# A nanobody against a nucleotidyltransferase domain, swap by swap

The surface this nanobody covers is a patch of helix and adjoining loop, with hydrophobic side chains mixed among charged ones. It belongs to the polymerase beta nucleotidyltransferase domain-containing protein of Candidatus Cloacimonetes bacterium HGW-Cloacimonetes-3.

Target sequence: MAESTTKYGIKAEYWTAILSILKSNPQVGEVILYGSRAKGNYKPGSDIDICLKGNELTQSDINSLITKLDELMLPWTIDLSGYNMITNADLIDHIERVGILL

Starting nanobody: QVQLVESGGGLVQAGDSLRLSCAASGRTDGILSLGWFRQAPGKERERVASIDVLEGITDYADSVKGRFTISRDNAKRTLYLQMNTLKPEDTAVYYCAAAEILKGQYWGQGTQVTVSS

This is the structural model for those sequences.
């Protein structure tokens, strides 16, 4: 019997929906999971922390994508960041250490 | 397209219960989540409760936790909101909503709930 695959505590069908929205913007390059789900110490209700790479991504692009993701009414908070807009060095170090390409 | 029709609203007294129904018709493939929103006069529309169609995971606004229960019956294509211990601040137009991947949200026409003190 075939069952849905679960990755980082989230069924693949949810990832498909999230990635479909993120990739709908042509400025989005790599989609990187970070935070507790990438480290493997998440709880069922943990946020989904995502960083987008793309040299021409703007804050307006990020804000538009956040709105579209919120419209899915998923039970998790999706924290969406643009890599080129991150100023916190500790966050950059974390993403570089543990980030998982989706 | 999915079409959503709410029913079950009305005038009730504080402390009463009320059950809202939302009938879904049309094409429902691609719907990832269903929910209830409400809008009181002079306020922005707010999410009340949601349920995803894949695992049935529910989420509630803090103001309704413990009093409201969202549920659905897939066979009847119907979404429910059981509202217990109603308060005057629950007075609003309640909207059923569906979230379709890439196409955004669809809403019904709304049903009025009025809770008198």
């Amino acid at each position: 019997m075939a069952e849905s695959t679960t990755k980082y505590g989230i069924k693949a069908e949810y990832w498909t929906a999230i990635l479909s929205i993120l990739k709908s913007n042509p400025q989005v390059g790599e989609v990187i999971l970070y935070g507790s789900r990438a480290k493997g110490n998440y709880k069922p209700g943990s946020d989904i922390d995502i960083c987008l790479k793309g040299n021409e991504l703007t804050q307006s692009d990020i804000n538009s994508l956040i709105t579209k993701l919120d419209e899915l009414m998923l039970p998790w908070t999706i924290d969406l960041s643009g890599y080129n807009m991150i100023t916190n060095a500790d966050l950059i170090d974390h993403i570089e250490r543990v980030g998982i390409l989706l | 397209q999915v079409q959503l029709v709410e029913s079950g609203g009305g005038l009730v007294q504080a402390g009463d219960s009320l059950r809202l129904s939302c009938a879904a018709s049309g094409r429902t493939d691609g719907i990832l989540s269903l929910g209830w929103f409400r809008q009181a006069p002079g306020k922005e529309r707010e999410r009340v409760a949601s349920i995803d169609v894949l695992e049935g995971i529910t989420d509630y606004a803090d103001s309704v936790k413990g009093r409201f229960t969202i549920s659905r019956d897939n066979a009847k294509r119907t979404l429910y909101l059981q509202m217990n211990t109603l308060k005057p601040e629950d007075t609003a137009v309640y909207y059923c909503a569906a979230a379709e991947i890439l196409k955004g949200q669809y809403w019904g026409q709304g049903t009025q709930v009025t809770v008198s003190s």

Numbering runs sequentially along each chain, without an antibody scheme. Every structure and every effect on binding here is computed, and none is measured.

The target presents E13, Y14, A17, S20, I21, E71 and L72 on helices, and K11, M73, L74 and P75 on loops. In the starting model, the binder's CDR2 gathers around target Y14, CDR1 lies against L72 to L74, and CDR3 reaches from A17 and I21 across to E71. Each mutant carries two binder swaps and is compared with the baseline, the best design up to that point.

## 1. L32E and A99I

If L32E and A99I are applied to the binder, predicted binding drops sharply. In the baseline, CDR1's L32 sits against target Y14, L72 and L74, and CDR3's A99 also meets L72. The mutant has no reliable pose, so the cause is an inference: a carboxylate suits that greasy patch poorly, and isoleucine may need more room than position 99 offers.

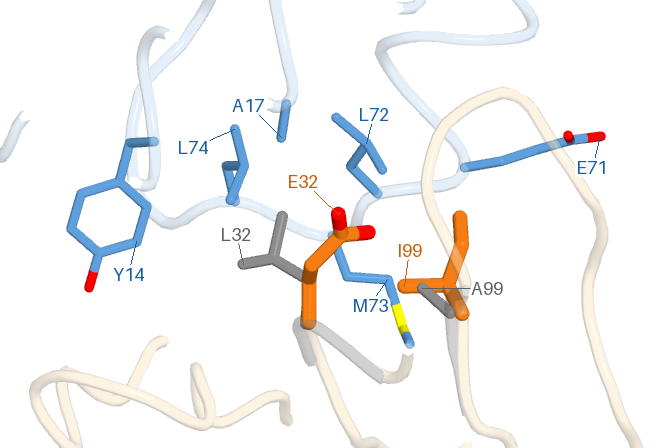
L32E and A99I overlaid on the baseline pose near target Y14, L72 and L74, with old side chains gray, new ones orange and target residues blue. The close-ups each come from a single predicted structure, whose polar contacts are dashed; the text goes by what most predictions agree on, which may be fewer bonds.

## 2. A99W and Q105H

With A99W and Q105H, the complex is predicted to form far less readily. Both sit in CDR3, where A99 touches target L72 and Q105 hydrogen-bonds to the backbone of target E71. The new side chains cannot be placed with confidence. An indole replacing a methyl could well clash, and histidine may not reproduce glutamine's reach.

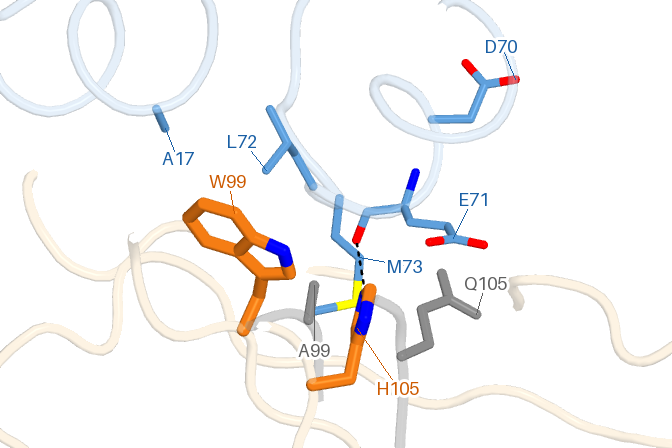
A99W and Q105H beside target E71, L72 and M73.

## 3. E55R and G104S

Modelled binding by the E55R, G104S mutant trails the baseline by a wide margin. E55 in CDR2 normally rests against target K11 and hydrogen-bonds to Y14, while G104 in CDR3 only grazes target E71. No dependable pose emerges, but arginine would bring a positive charge up to a lysine, and serine might restrict the CDR3 backbone.

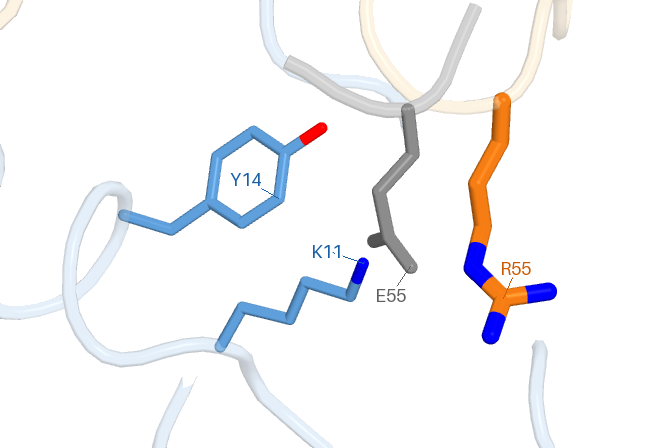
E55R with target K11 and Y14.

## 4. L32K and L54F

Next come L32K and L54F, and predicted affinity is much worse. Binder L32 lies against target Y14, L72 and L74, and CDR2's L54 against K11, E13 and Y14. The mutant's placement is uncertain. Lysine probably pays for burying a charge, as glutamate would at 32, though the larger ring at 54 could also contribute.

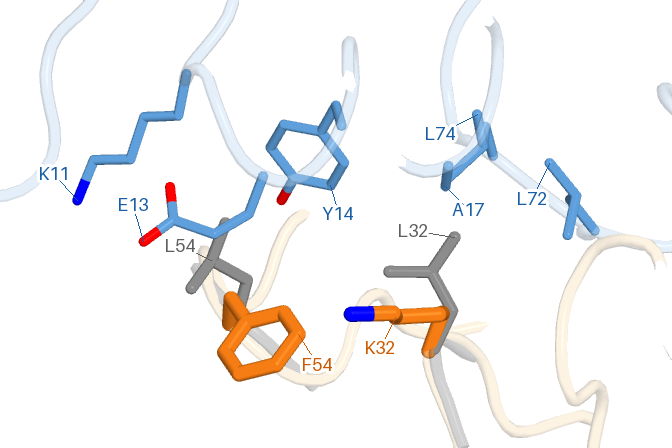
L32K and L54F overlaid on the baseline pose near target K11, E13, Y14, L72 and L74.

## 5. S33G and D52N

Introducing S33G and D52N is expected to lower binding. CDR1's S33 hydrogen-bonds to the backbone of target L72 and M73, and CDR2's D52 to target Y14. Glycine removes the hydroxyl, while asparagine removes the charge and turns an acceptor into a donor. Without a trustworthy pose, the contacts cannot tell us which matters.

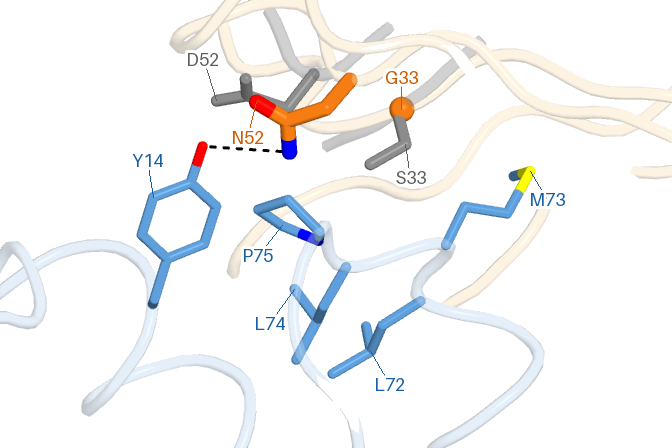
S33G and D52N near target Y14, L72 and M73.

## 6. L32M and G104K

If the binder takes L32M and G104K, computed binding goes down. M32 keeps leucine's contacts with target Y14, L72 and L74 and adds A17, while K104 finds no steady partner where glycine brushed E71. Elsewhere, binder R47 gains a salt bridge to target D70 and a hydrogen bond to the L74 backbone, but binder I101 loses A17. The longer methionine may be displacing CDR3 from the helix. The starting design remains the baseline.

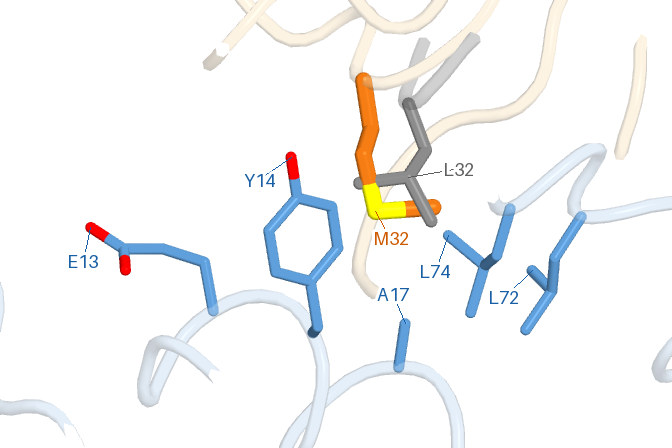
L32M among target Y14, A17, L72 and L74.

## 7. S33G and I101V

With S33G and I101V, the complex is predicted to form more readily. In CDR3, V101 keeps isoleucine's contact with target A17 and also reaches L72. G33 gives up serine's hydrogen bonding and now only skims target L72 and M73. The smaller valine plausibly seats better against the helix, although neither swap is tested alone. Since glycine is tolerated here, D52N looks the likelier problem in mutant 5. Both swaps carry forward into the new baseline.

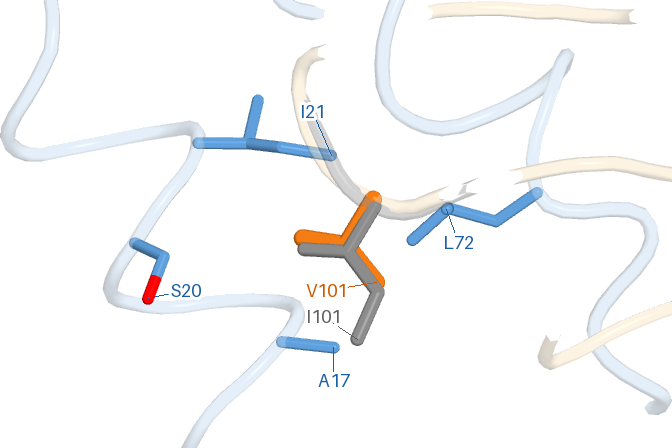
I101V beside target A17, S20, I21 and L72.

## 8. G33A and D52G

Predicted binding by the G33A, D52G mutant falls far short of the baseline. G33 makes little contact, but binder D52 hydrogen-bonds to target Y14 and rests against both Y14 and P75. No convincing pose is found. Deleting that side chain probably loosens CDR2's hold on the tyrosine, and the methyl at 33 may carry its own cost.

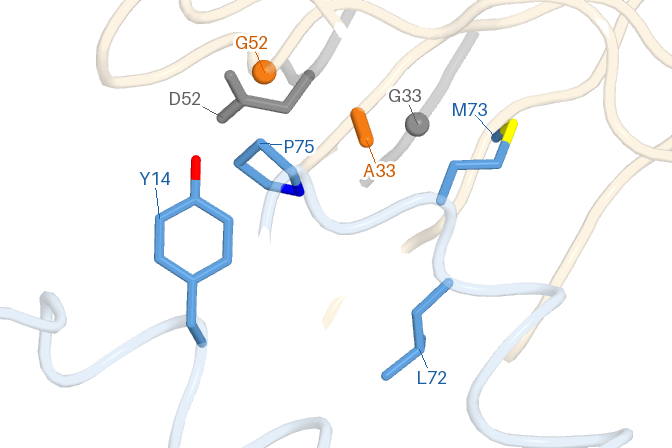
G33A and D52G near target Y14, L72, M73 and P75.

## 9. G35I and G104P

For G35I with G104P, predicted affinity worsens greatly. These glycines sit at the edge of contact, G35 in CDR1 by target M73 and G104 by target E71. The mutant cannot be docked reliably. Isoleucine could crowd the space that M73 occupies, and proline could force CDR3 into another shape.

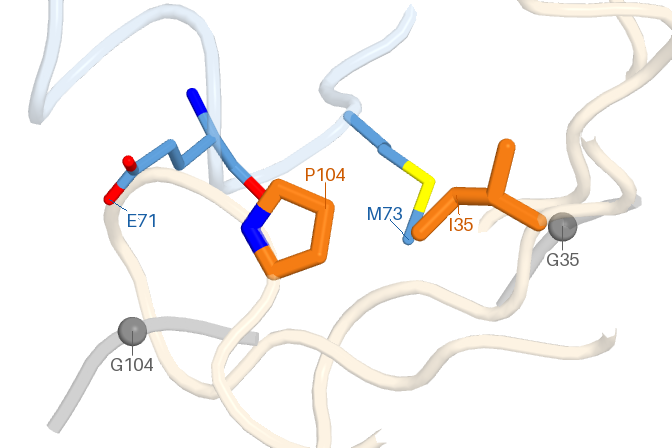
G35I and G104P overlaid on the baseline pose beside target E71 and M73.

## 10. L34Y and L54M

Introducing L34Y and L54M is expected to lower binding steeply. L34 in CDR1 scarcely meets target M73, whereas L54 covers target E13 and Y14. With the mutant's pose unresolved, contacts do not explain the size of the loss. Position 34 usually points into a nanobody's core, so tyrosine might disturb the support beneath CDR1.

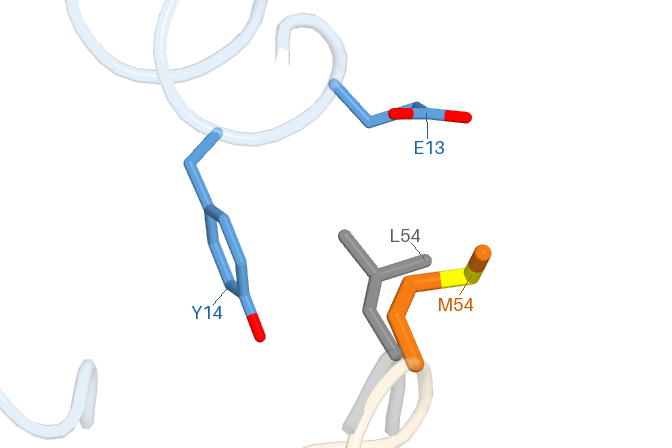
L54M overlaid on the baseline pose beside target E13 and Y14.

## 11. G33R and I57V

If G33R and I57V are applied, modelled binding falls a long way. G33 lies just off target L72 and M73, and CDR2's I57 leans on target P75. There is no settled pose to inspect, but arginine is probably too large so close to the target backbone, and valine may shorten the reach to the proline.

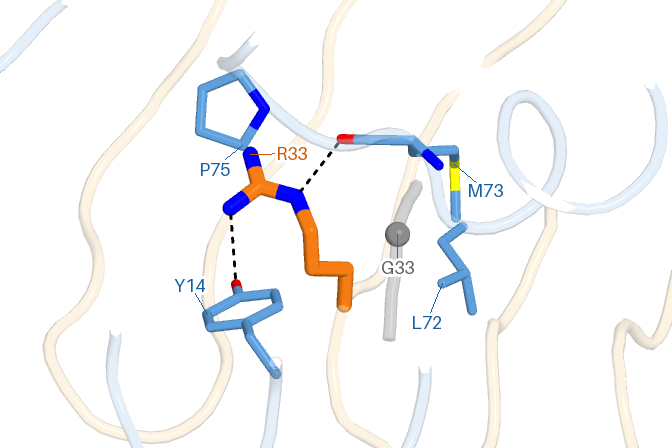
G33R near target Y14, L72, M73 and P75.

## 12. E100G and Q105L

With E100G and Q105L, the complex is predicted to form about as readily as before. CDR3 position 100 hardly touches target L72 as either residue. L105 still lies against target E71 but loses glutamine's hydrogen bond to its backbone, while binder R47 picks up target M73 and binder V101 picks up I21. Either that bond contributes little or the added packing compensates. Neither swap is kept.

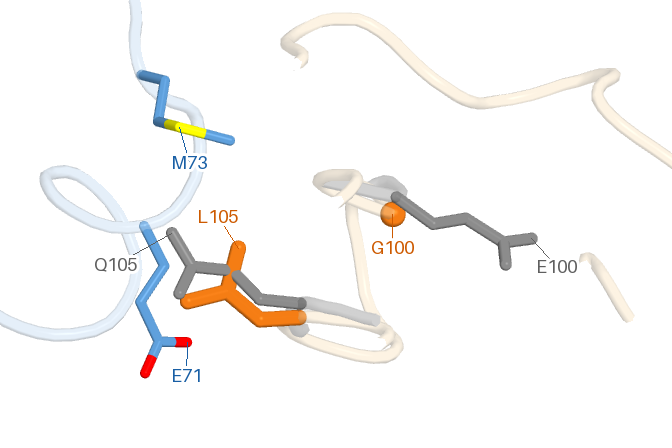
E100G and Q105L with target E71 and M73.

## 13. L34D and A99L

Computed binding by the L34D, A99L mutant lags far behind the baseline. L34 has only a glancing contact with target M73, A99 sits against target L72, and the mutant yields no credible pose. Aspartate may bury a charge inside the nanobody. Leucine joins isoleucine and tryptophan in suggesting that position 99 is cramped, though each comes with a second swap.

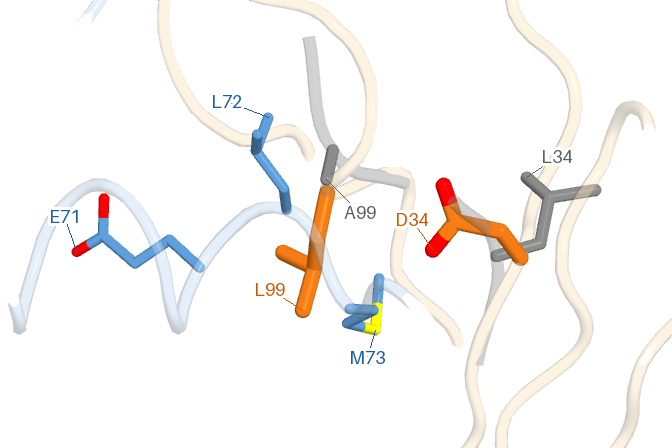
L34D and A99L overlaid on the baseline pose near target E71, L72 and M73.

## 14. L32I and G33S

Next come L32I and G33S, and predicted affinity improves. In the baseline, L32 packs only against target L74, whereas I32 engages both L72 and L74. Restoring S33 brings back hydrogen bonding to the backbone of target L72 and M73, along with packing against M73. Binder L54 also gains target K11, and V101 gains I21. The branched hydrophobe and the hydroxyl may together settle CDR1, but their shares cannot be separated. This mutant becomes the baseline, with V101 retained.

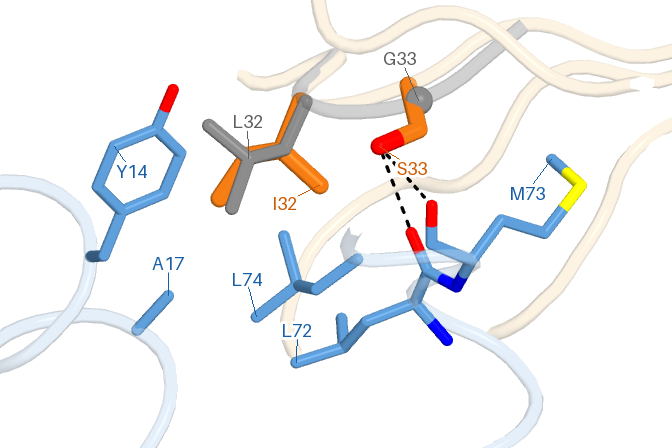
L32I and G33S among target Y14, L72, M73 and L74.

## 15. S50D and L102F

Introducing S50D and L102F is expected to cut binding severely. S50 in CDR2 touches target M73, and L102 in CDR3 lies across target S20 and I21. The mutant's position is poorly defined. Aspartate would be a costly neighbour for a methionine, and a rigid phenyl ring may fit the helix less well than leucine.

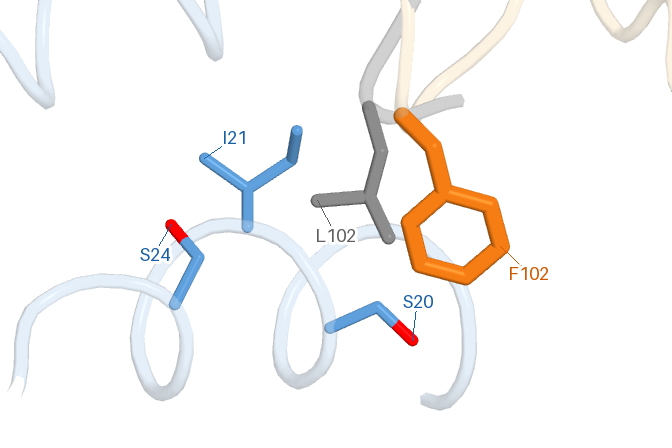
L102F overlaid on the baseline pose beside target S20, I21 and S24.

## 16. S33P and Q105I

If the binder takes S33P and Q105I, predicted binding goes down heavily. Both original side chains hydrogen-bond to target backbone, S33 at L72 and M73, and Q105 at E71. Neither replacement can do so, and no firm pose results. Mutants 7 and 12 tolerate losing those bonds, so proline's backbone constraint or isoleucine's branching seems the likelier cause.

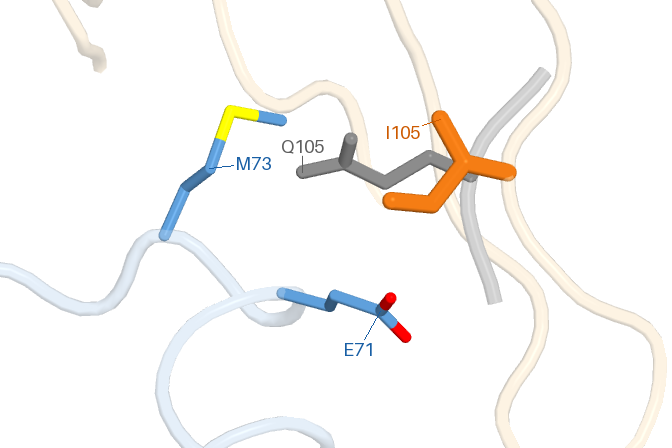
Q105I overlaid on the baseline pose beside target E71 and M73.

## 17. S33A and V101I

With S33A and V101I, the complex is predicted to form much less readily. A33 still touches target M73 but loses the hydrogen bonding, and residue 101 moves from target A17 and I21 to E13 and T16. Binder I32 trades target L74 for Y14, and binder E55 lets go of Y14 entirely. New contacts, from binder R47 to M73 and from the L54 backbone to Y14, do not make up the difference. The whole nanobody appears to shift, and either swap could be responsible.

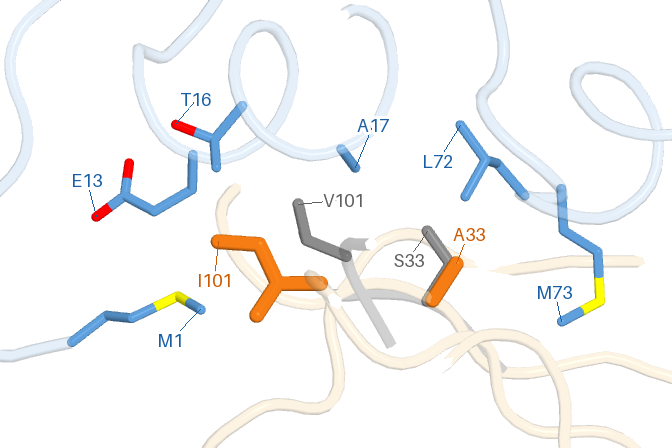
S33A and V101I, with the baseline binder laid onto the mutant's pose, near target E13, T16, A17 and M73.

## What this surface asks of a binder

The best design is mutant 14. It differs from the start only by L32I and I101V, since position 33 returns to serine. Its predicted binding is far better than the starting design's, and its interface is modelled with moderate confidence.

Final nanobody: QVQLVESGGGLVQAGDSLRLSCAASGRTDGIISLGWFRQAPGKERERVASIDVLEGITDYADSVKGRFTISRDNAKRTLYLQMNTLKPEDTAVYYCAAAEVLKGQYWGQGTQVTVSS

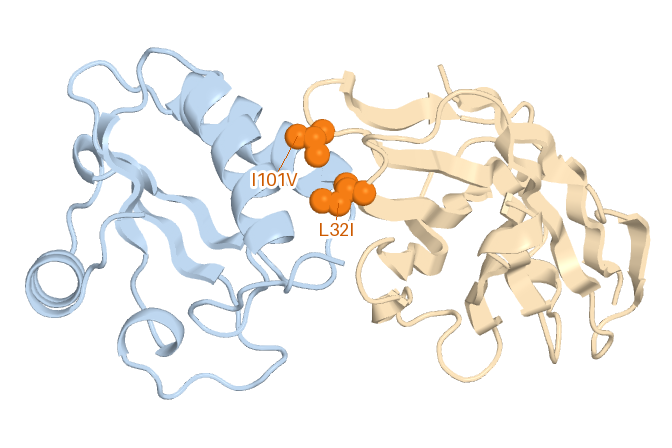
The final complex, with the target pale blue, the binder pale orange, and the L32I and I101V side chains as orange spheres.

The predictions favor compact aliphatic side chains over the target's hydrophobic patch: binder I32 on L72 and L74, A99 on L72, V101 on A17 and I21, and L102 on S20 and I21. Binder F37, from the framework, and S50 give target M73 uncharged neighbours, while binder I57 covers P75 and W76.

They also favor keeping the binder's acidic D52 and E55 hydrogen-bonded to target Y14, with L54 packed alongside. Binder S33 and Q105 bond to the target backbone from E71 to M73, although glycine at 33 and leucine at 105 are tolerated in some combinations.

Because the swaps come in pairs, the cautions are inferences. The predictions argue against charge at binder positions 32, 34 and 50, bulk at 33, 35 and 99, proline at 33 or 104, and loss of the CDR2 acids. What they favor on this surface is a small adjustment of hydrophobic shape that leaves the polar contacts in place.